# Editing a nanobody against a Mucilaginibacter sigma-24 subunit

The target is the ECF-subfamily RNA polymerase sigma-24 subunit from Mucilaginibacter.

Target sequence: MPLYKELADDQILQSWISGDDQAFAEIYNRYWKRLVALAYTHTKDKFLAEEITQEVFLSLLNRKDSLKILTLSAYLNSAVKFAIYKYIYSRNRRIEIFNAVTKNAKGELPDEIVHAKFLNEYLNDVINKLPEKCRMAYGYSREMGLSTKQIAELMGISERTVEYHILKALNTLKIHLKEFLMIVTIVKFLSNIK

Starting nanobody, numbered sequentially along the chain: QVQLVESGGGLVQAGGSLRLSCAASGSIGKLILGGWYRQAPGKQRELVATIFIGFPKNYADSVKGRFTISRDNAKNTVYLQMNSLKPEDTAVYYCRHTYFDGGNALRYWGQGTQVTVSS

Computed backbone of the complex, before any changes:
Amino acid sequence: MPLYKELADDQILQSWISGDDQAFAEIYNRYWKRLVALAYTHTKDKFLAEEITQEVFLSLLNRKDSLKILTLSAYLNSAVKFAIYKYIYSRNRRIEIFNAVTKNAKGELPDEIVHAKFLNEYLNDVINKLPEKCRMAYGYSREMGLSTKQIAELMGISERTVEYHILKALNTLKIHLKEFLMIVTIVKFLSNIK
Amino acid sequence: QVQLVESGGGLVQAGGSLRLSCAASGSIGKLILGGWYRQAPGKQRELVATIFIGFPKNYADSVKGRFTISRDNAKNTVYLQMNSLKPEDTAVYYCRHTYFDGGNALRYWGQGTQVTVSS
């Protein structure tokens, strides 16, 4: 019986990705309390901190085959911070913190905001919540490269209706991209405060 | 549409035991995370125990060594064995399950079952 406790993070992560579910147990056991404590520091609510931490592990498990993780601890810490601010932002879109952060970060996109994996996760969640026809039209256009005419034929609708669905999907994504950039800016701001 | 049904609650004397079960009904994906929570009157709901696929169990400090969470995948049922019960364990106990359905995590609450521990 292997002693998972003795494996380095990259070894246990590779075992998990290769199909060893017991390796996921070790990742959870190493990080559960630390991530809950991190979430609690920002939320001051034990129930919410545990909910956020569970969602981080659920997201990790759900995206196992598509994630590329260089440093497990850094990934998990970042994932918790993004999840905290996603919760706060989704509850109140006119929060005072948003205005203060966007004013300070205007005109800049810092290099450390390279969180392509979190952006992809965030936008995929948005895509999955689109109305079905919007999601289908967007997917045919973006993922398969089909023309409006080809999409209209496949979906049995007019080209004008296809354009409407794609435009609606794009506008929704643009709104949520702005929200994502605000979340990342807040995470950077809070990471610079002791 | 998934509905969770708790059973096994009731009145028990301090030091006694109860076994809670949480069965899912309806068409469901694969159970990924089972959990038990409790809420005493006037208190915030708190996490008691969780079980992921592959056995990453987690327990509240107040119940470690006394409570055991387990699952039966064939029945899609999660259990909470509660031993050495104390009056402080009196609460409504809720199950919460998480399922994957086409790449989305769908999370459900049960209706709750009362556990009362008399001194």

Every structure and outcome here is a computed prediction, and none has been measured in the lab.

## 1. Arg96His

Arg96His, in the nanobody's CDR3, ranks far lower than the starting design. Arg96 forms a salt bridge with the target's Glu51, and with histidine the model cannot place the nanobody reliably. Shorter and mostly uncharged, histidine probably cannot maintain that pairing.

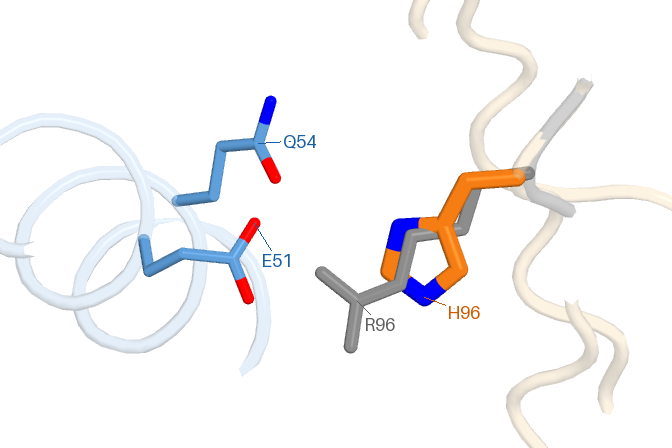
Arg96His near target Glu51 and Gln54, with the old side chain gray, the new one orange and target residues blue. Dashes in these pictures mark polar contacts in a single prediction; the description keeps to bonds found in a majority of the models.

## 2. Arg107Ser

Also in CDR3, Arg107Ser is predicted to impair binding severely. Arginine hydrogen-bonds to target Gln54 and lies against Leu58, while the serine variant has no dependable binding mode. Serine likely reaches neither partner.

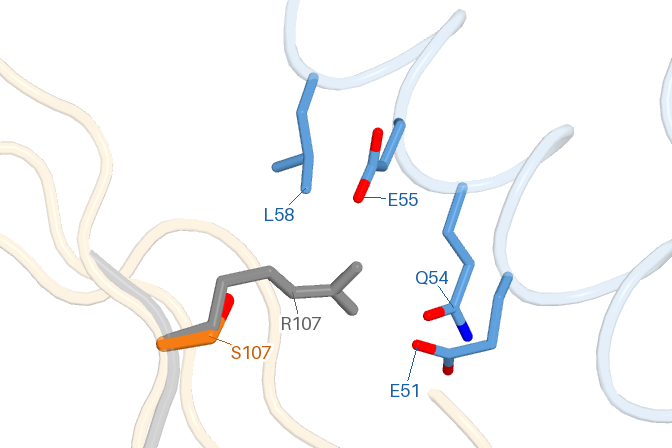
Arg107Ser overlaid on the earlier pose, with target Glu51, Gln54, Glu55 and Leu58.

## 3. Phe52Leu

The CDR2 edit Phe52Leu comes out behind in the prediction. Phenylalanine rests against the target's Phe24, Tyr28, Leu58 and Leu61, but leucine keeps only the aromatic partners. The nanobody's Pro56 also loses target Ala25, and its Asn58 loses Tyr28. Leucine seems too small for this broad hydrophobic patch.

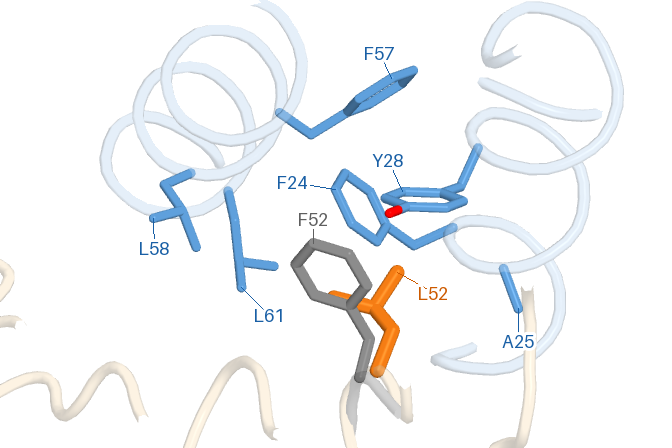
Phe52Leu among target Phe24, Ala25, Tyr28, Phe57, Leu58 and Leu61.

## 4. Leu33Tyr

Leu33Tyr, in CDR1, is expected to reduce affinity sharply. Leucine nestles against target Gln54 and Leu58, and with tyrosine the complex becomes uncertain. The large, rigid ring may not fit here.

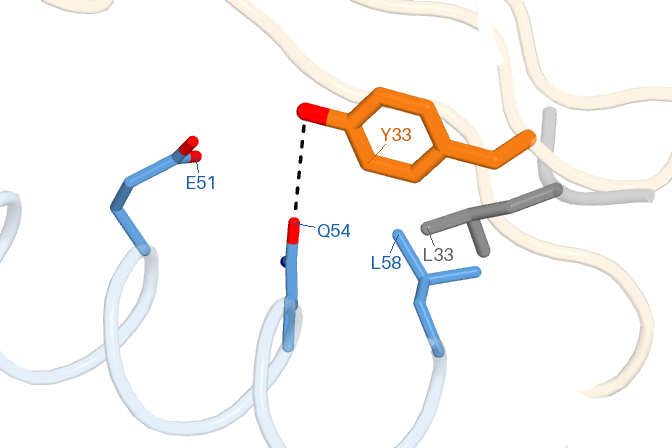
Leu33Tyr beside target Glu51, Gln54 and Leu58.

## 5. Leu33Asn

Leu33Asn also falls far behind in the prediction, with no trustworthy placement on the target. Asparagine is close to leucine in size, so bulk cannot be the whole story. Its polar amide is probably a poor substitute for hydrocarbon next to target Leu58.

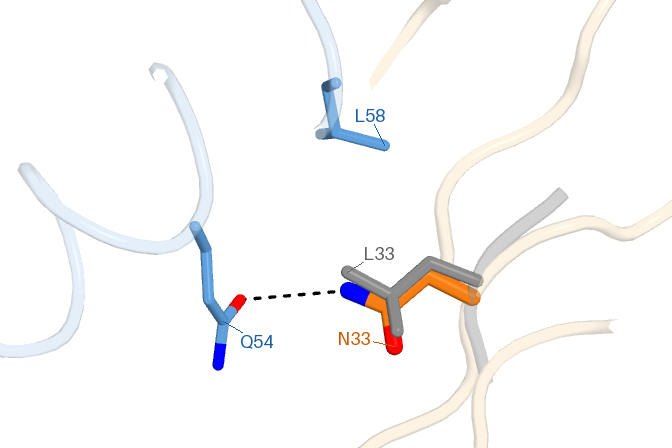
Leu33Asn beside target Gln54 and Leu58.

## 6. Asn58Ile

In CDR2, Asn58Ile ranks lower than the starting design. Asparagine touches target Tyr28 and Trp32, whereas isoleucine keeps only Tyr28. The nanobody's Phe55 picks up target Ala25, apparently too little to compensate.

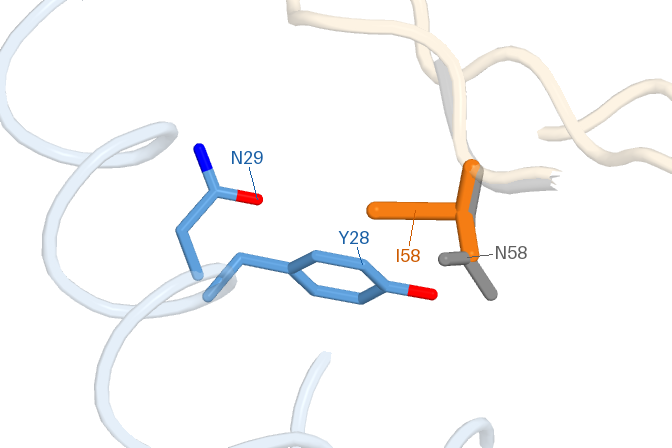
Asn58Ile near target Tyr28 and Asn29, with the old binder overlaid on the new pose.

## 7. Asn58Leu

Asn58Leu is predicted to destabilize the complex greatly. Asparagine's contacts with target Tyr28 and Trp32 give way to an uncertain pose. Together with isoleucine, this suggests that a small, flat, polar group suits the spot better than a greasy one, despite its aromatic neighbors.

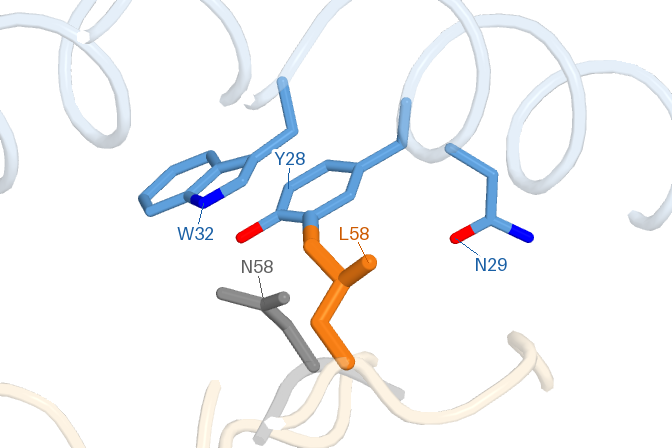
Asn58Leu near target Tyr28, Asn29 and Trp32.

## 8. Leu33Arg

With Leu33Arg, the nanobody ranks far lower. Leucine's fit against target Gln54 and Leu58 is replaced by no reliable arrangement. Given the tyrosine and asparagine results, the site seems to want a side chain that is both compact and nonpolar, and arginine is neither.

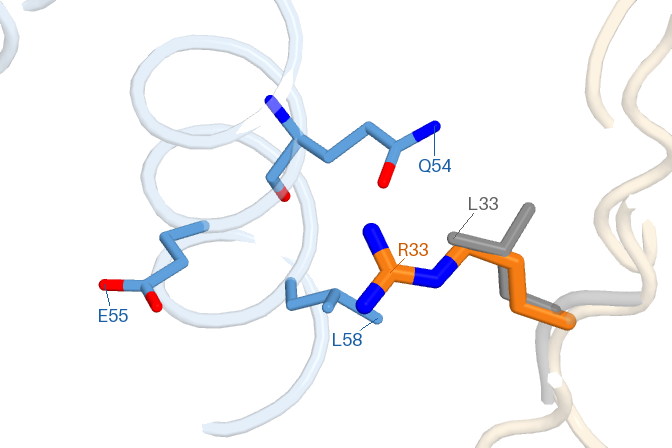
Leu33Arg overlaid on the earlier pose, with target Gln54, Glu55 and Leu58.

## 9. Phe52Trp

Phe52Trp comes out ahead in the prediction and becomes the best design so far. Tryptophan keeps phenylalanine's contacts with target Phe24, Tyr28, Leu58 and Leu61, extends to Gln54 and Phe57, and hydrogen-bonds to Tyr28. The nanobody's Leu33 loses touch with target Leu58, seemingly an affordable cost. The larger ring probably fills the patch that leucine left partly uncovered.

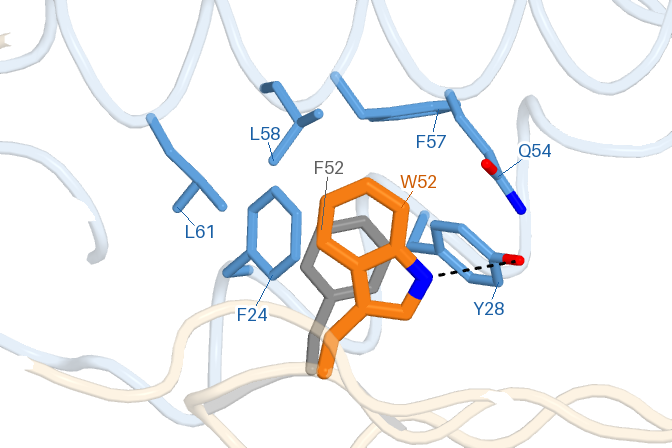
Phe52Trp among target Phe24, Tyr28, Gln54, Phe57, Leu58 and Leu61.

## 10. Asn58Ile with Trp52 in place

Made on the Trp52 design, Asn58Ile is predicted to impair binding. Isoleucine again keeps target Tyr28 and loses Trp32. The nanobody's Trp52 also slips away from target Phe24, Gln54 and Leu61, so residue 58 may help seat the rest of CDR2.

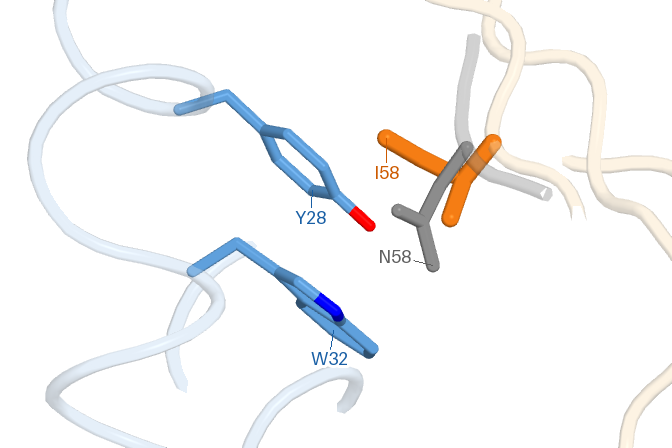
Asn58Ile beside target Tyr28 and Trp32.

## 11. Arg107Met

Arg107Met ranks far below the best design so far. In that design, Arg107 forms salt bridges with target Glu51 and Glu55 as well as meeting Gln54 and Leu58. Methionine offers a long chain without the charged tip, and the pose becomes unreliable. Since serine fared badly too, arginine's charge and hydrogen bonding likely matter beyond its length.

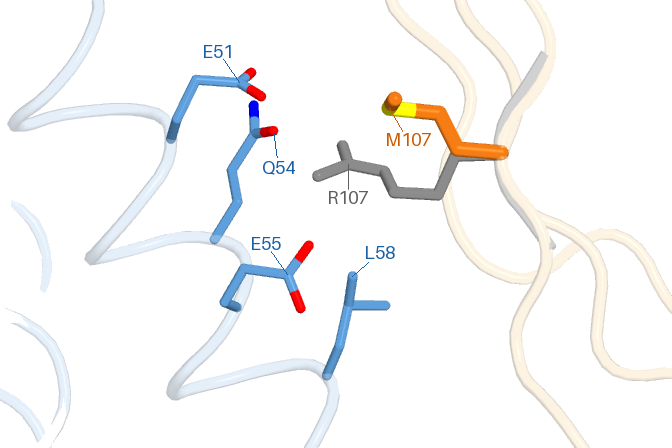
Arg107Met overlaid on the earlier pose, with target Glu51, Gln54, Glu55 and Leu58.

## 12. Ile53Thr

The CDR2 edit Ile53Thr leaves predicted binding about unchanged and is not kept. Isoleucine leans on target Leu61, while threonine only grazes Phe24. That Leu61 contact appears to contribute little.

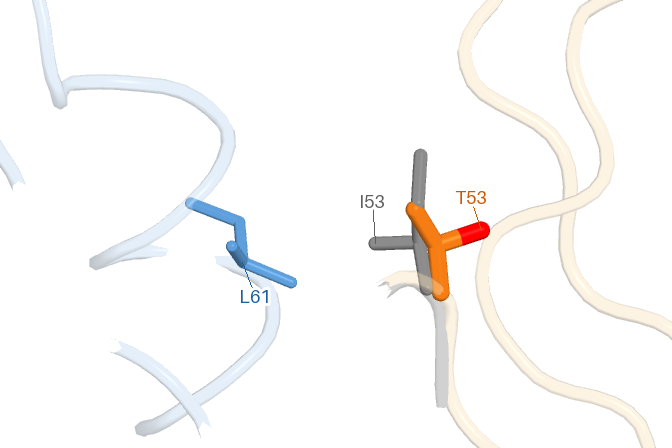
Ile53Thr beside target Leu61.

## 13. Ile53Leu

Ile53Leu ranks about level with the best design so far, so isoleucine stays. Leucine likewise trades target Leu61 for a faint brush with Phe24, and the nanobody's framework Arg45 gains contact with target Phe47. Position 53 seems to tolerate both polar and nonpolar replacements.

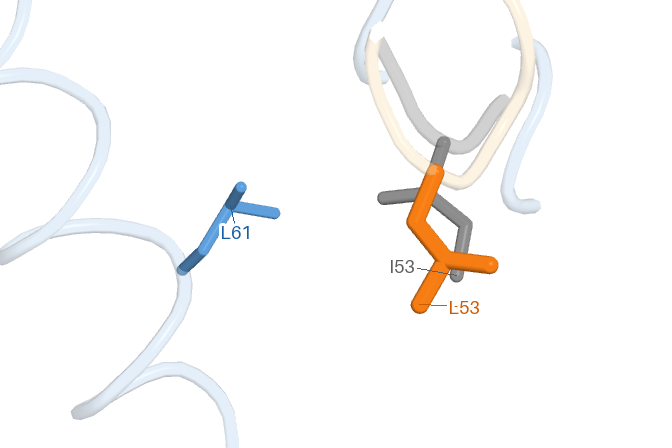
Ile53Leu beside target Leu61.

## 14. Arg96Pro

Arg96Pro is expected to reduce affinity drastically. Like histidine, proline cannot reproduce arginine's salt bridge with target Glu51, and no convincing pose emerges. It may also distort the backbone at the base of CDR3.

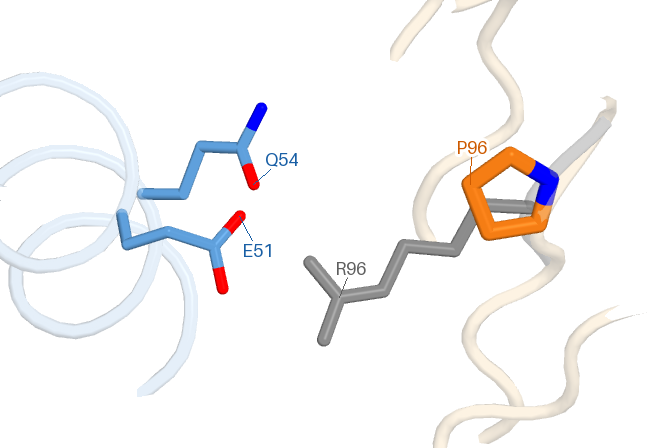
Arg96Pro overlaid on the earlier pose, with target Glu51 and Gln54.

## 15. Phe100Tyr

In CDR3, Phe100Tyr comes out far behind in the prediction. Phenylalanine touches target Leu58, Leu61 and Asn62, but tyrosine retains only Asn62. The nanobody's Ile53 loses target Leu61, and its Pro56 loses Phe24. In return, its Ile32 reaches target Leu58 and its Lys64 moves clear of the like-charged target Lys33, evidently without offsetting the losses. The added hydroxyl may push the ring off the leucines.

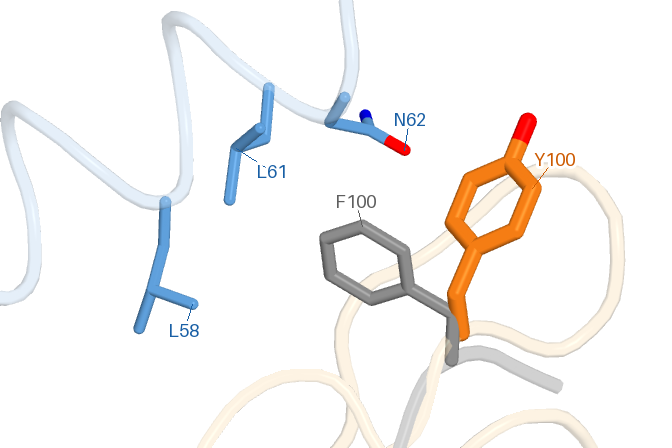
Phe100Tyr beside target Leu58, Leu61 and Asn62.

## 16. Pro56Ala

Pro56Ala, in CDR2, is predicted to improve binding and is kept. Alanine gives up proline's contact with target Phe24 but holds on to Ala25 and Tyr28. Meanwhile, target Asp21 gains a salt bridge from the nanobody's Lys30 and a contact with its Ile53. Removing proline's rigid ring may let the loops settle closer to Asp21.

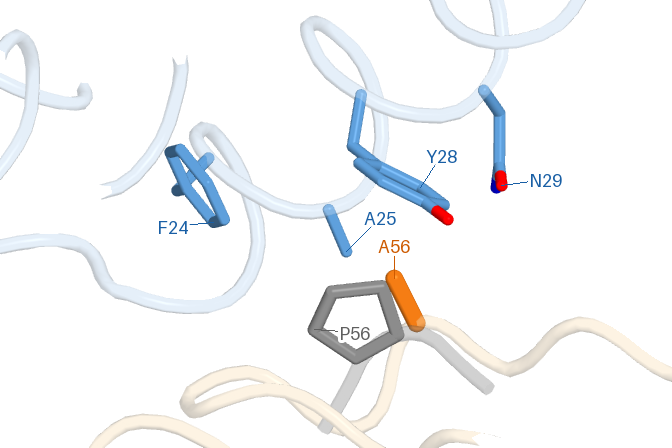
Pro56Ala near target Phe24, Ala25, Tyr28 and Asn29.

## What this target wants from a binder

The best design overall carries Phe52Trp and Pro56Ala. It ranks far higher than the start, and its predicted interface is confident.

Final sequence: QVQLVESGGGLVQAGGSLRLSCAASGSIGKLILGGWYRQAPGKQRELVATIWIGFAKNYADSVKGRFTISRDNAKNTVYLQMNSLKPEDTAVYYCRHTYFDGGNALRYWGQGTQVTVSS

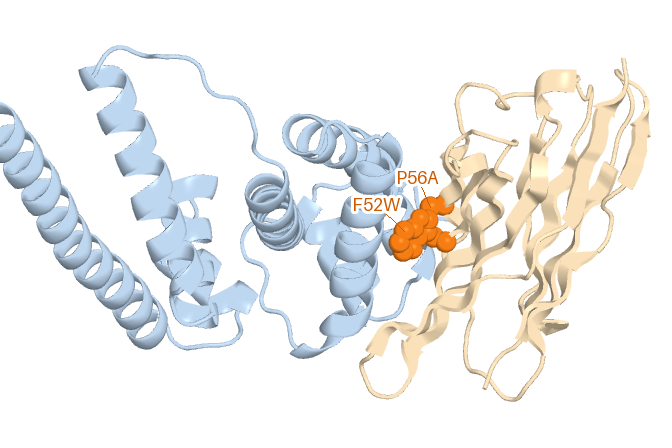
The final complex, with the target pale blue, the nanobody pale orange and the side chains that differ from the start as orange spheres.

The predictions favor aromatic cover for the hydrophobic patch on the target's helices. Tryptophan at nanobody position 52 spans target Phe24, Tyr28, Phe57, Leu58 and Leu61, while phenylalanine at 100 covers the same leucines and Asn62. They also favor arginine at nanobody positions 96 and 107, facing target Glu51 and Glu55 respectively in the final model.

Around these anchors, the preferred nanobody residues are a compact, nonpolar leucine at 33 against target Gln54, asparagine at 58 against Trp32, and a small alanine at 56, which accompanies a new salt bridge to Asp21. Position 53 looks permissive. The framework's Tyr37 hydrogen-bonds to target Glu51 and Gln54, though no variant tests its importance.

The predictions argue against replacing either arginine, shrinking residue 52, adding a hydroxyl to Phe100, putting isoleucine or leucine at 58, or making residue 33 bulky or polar.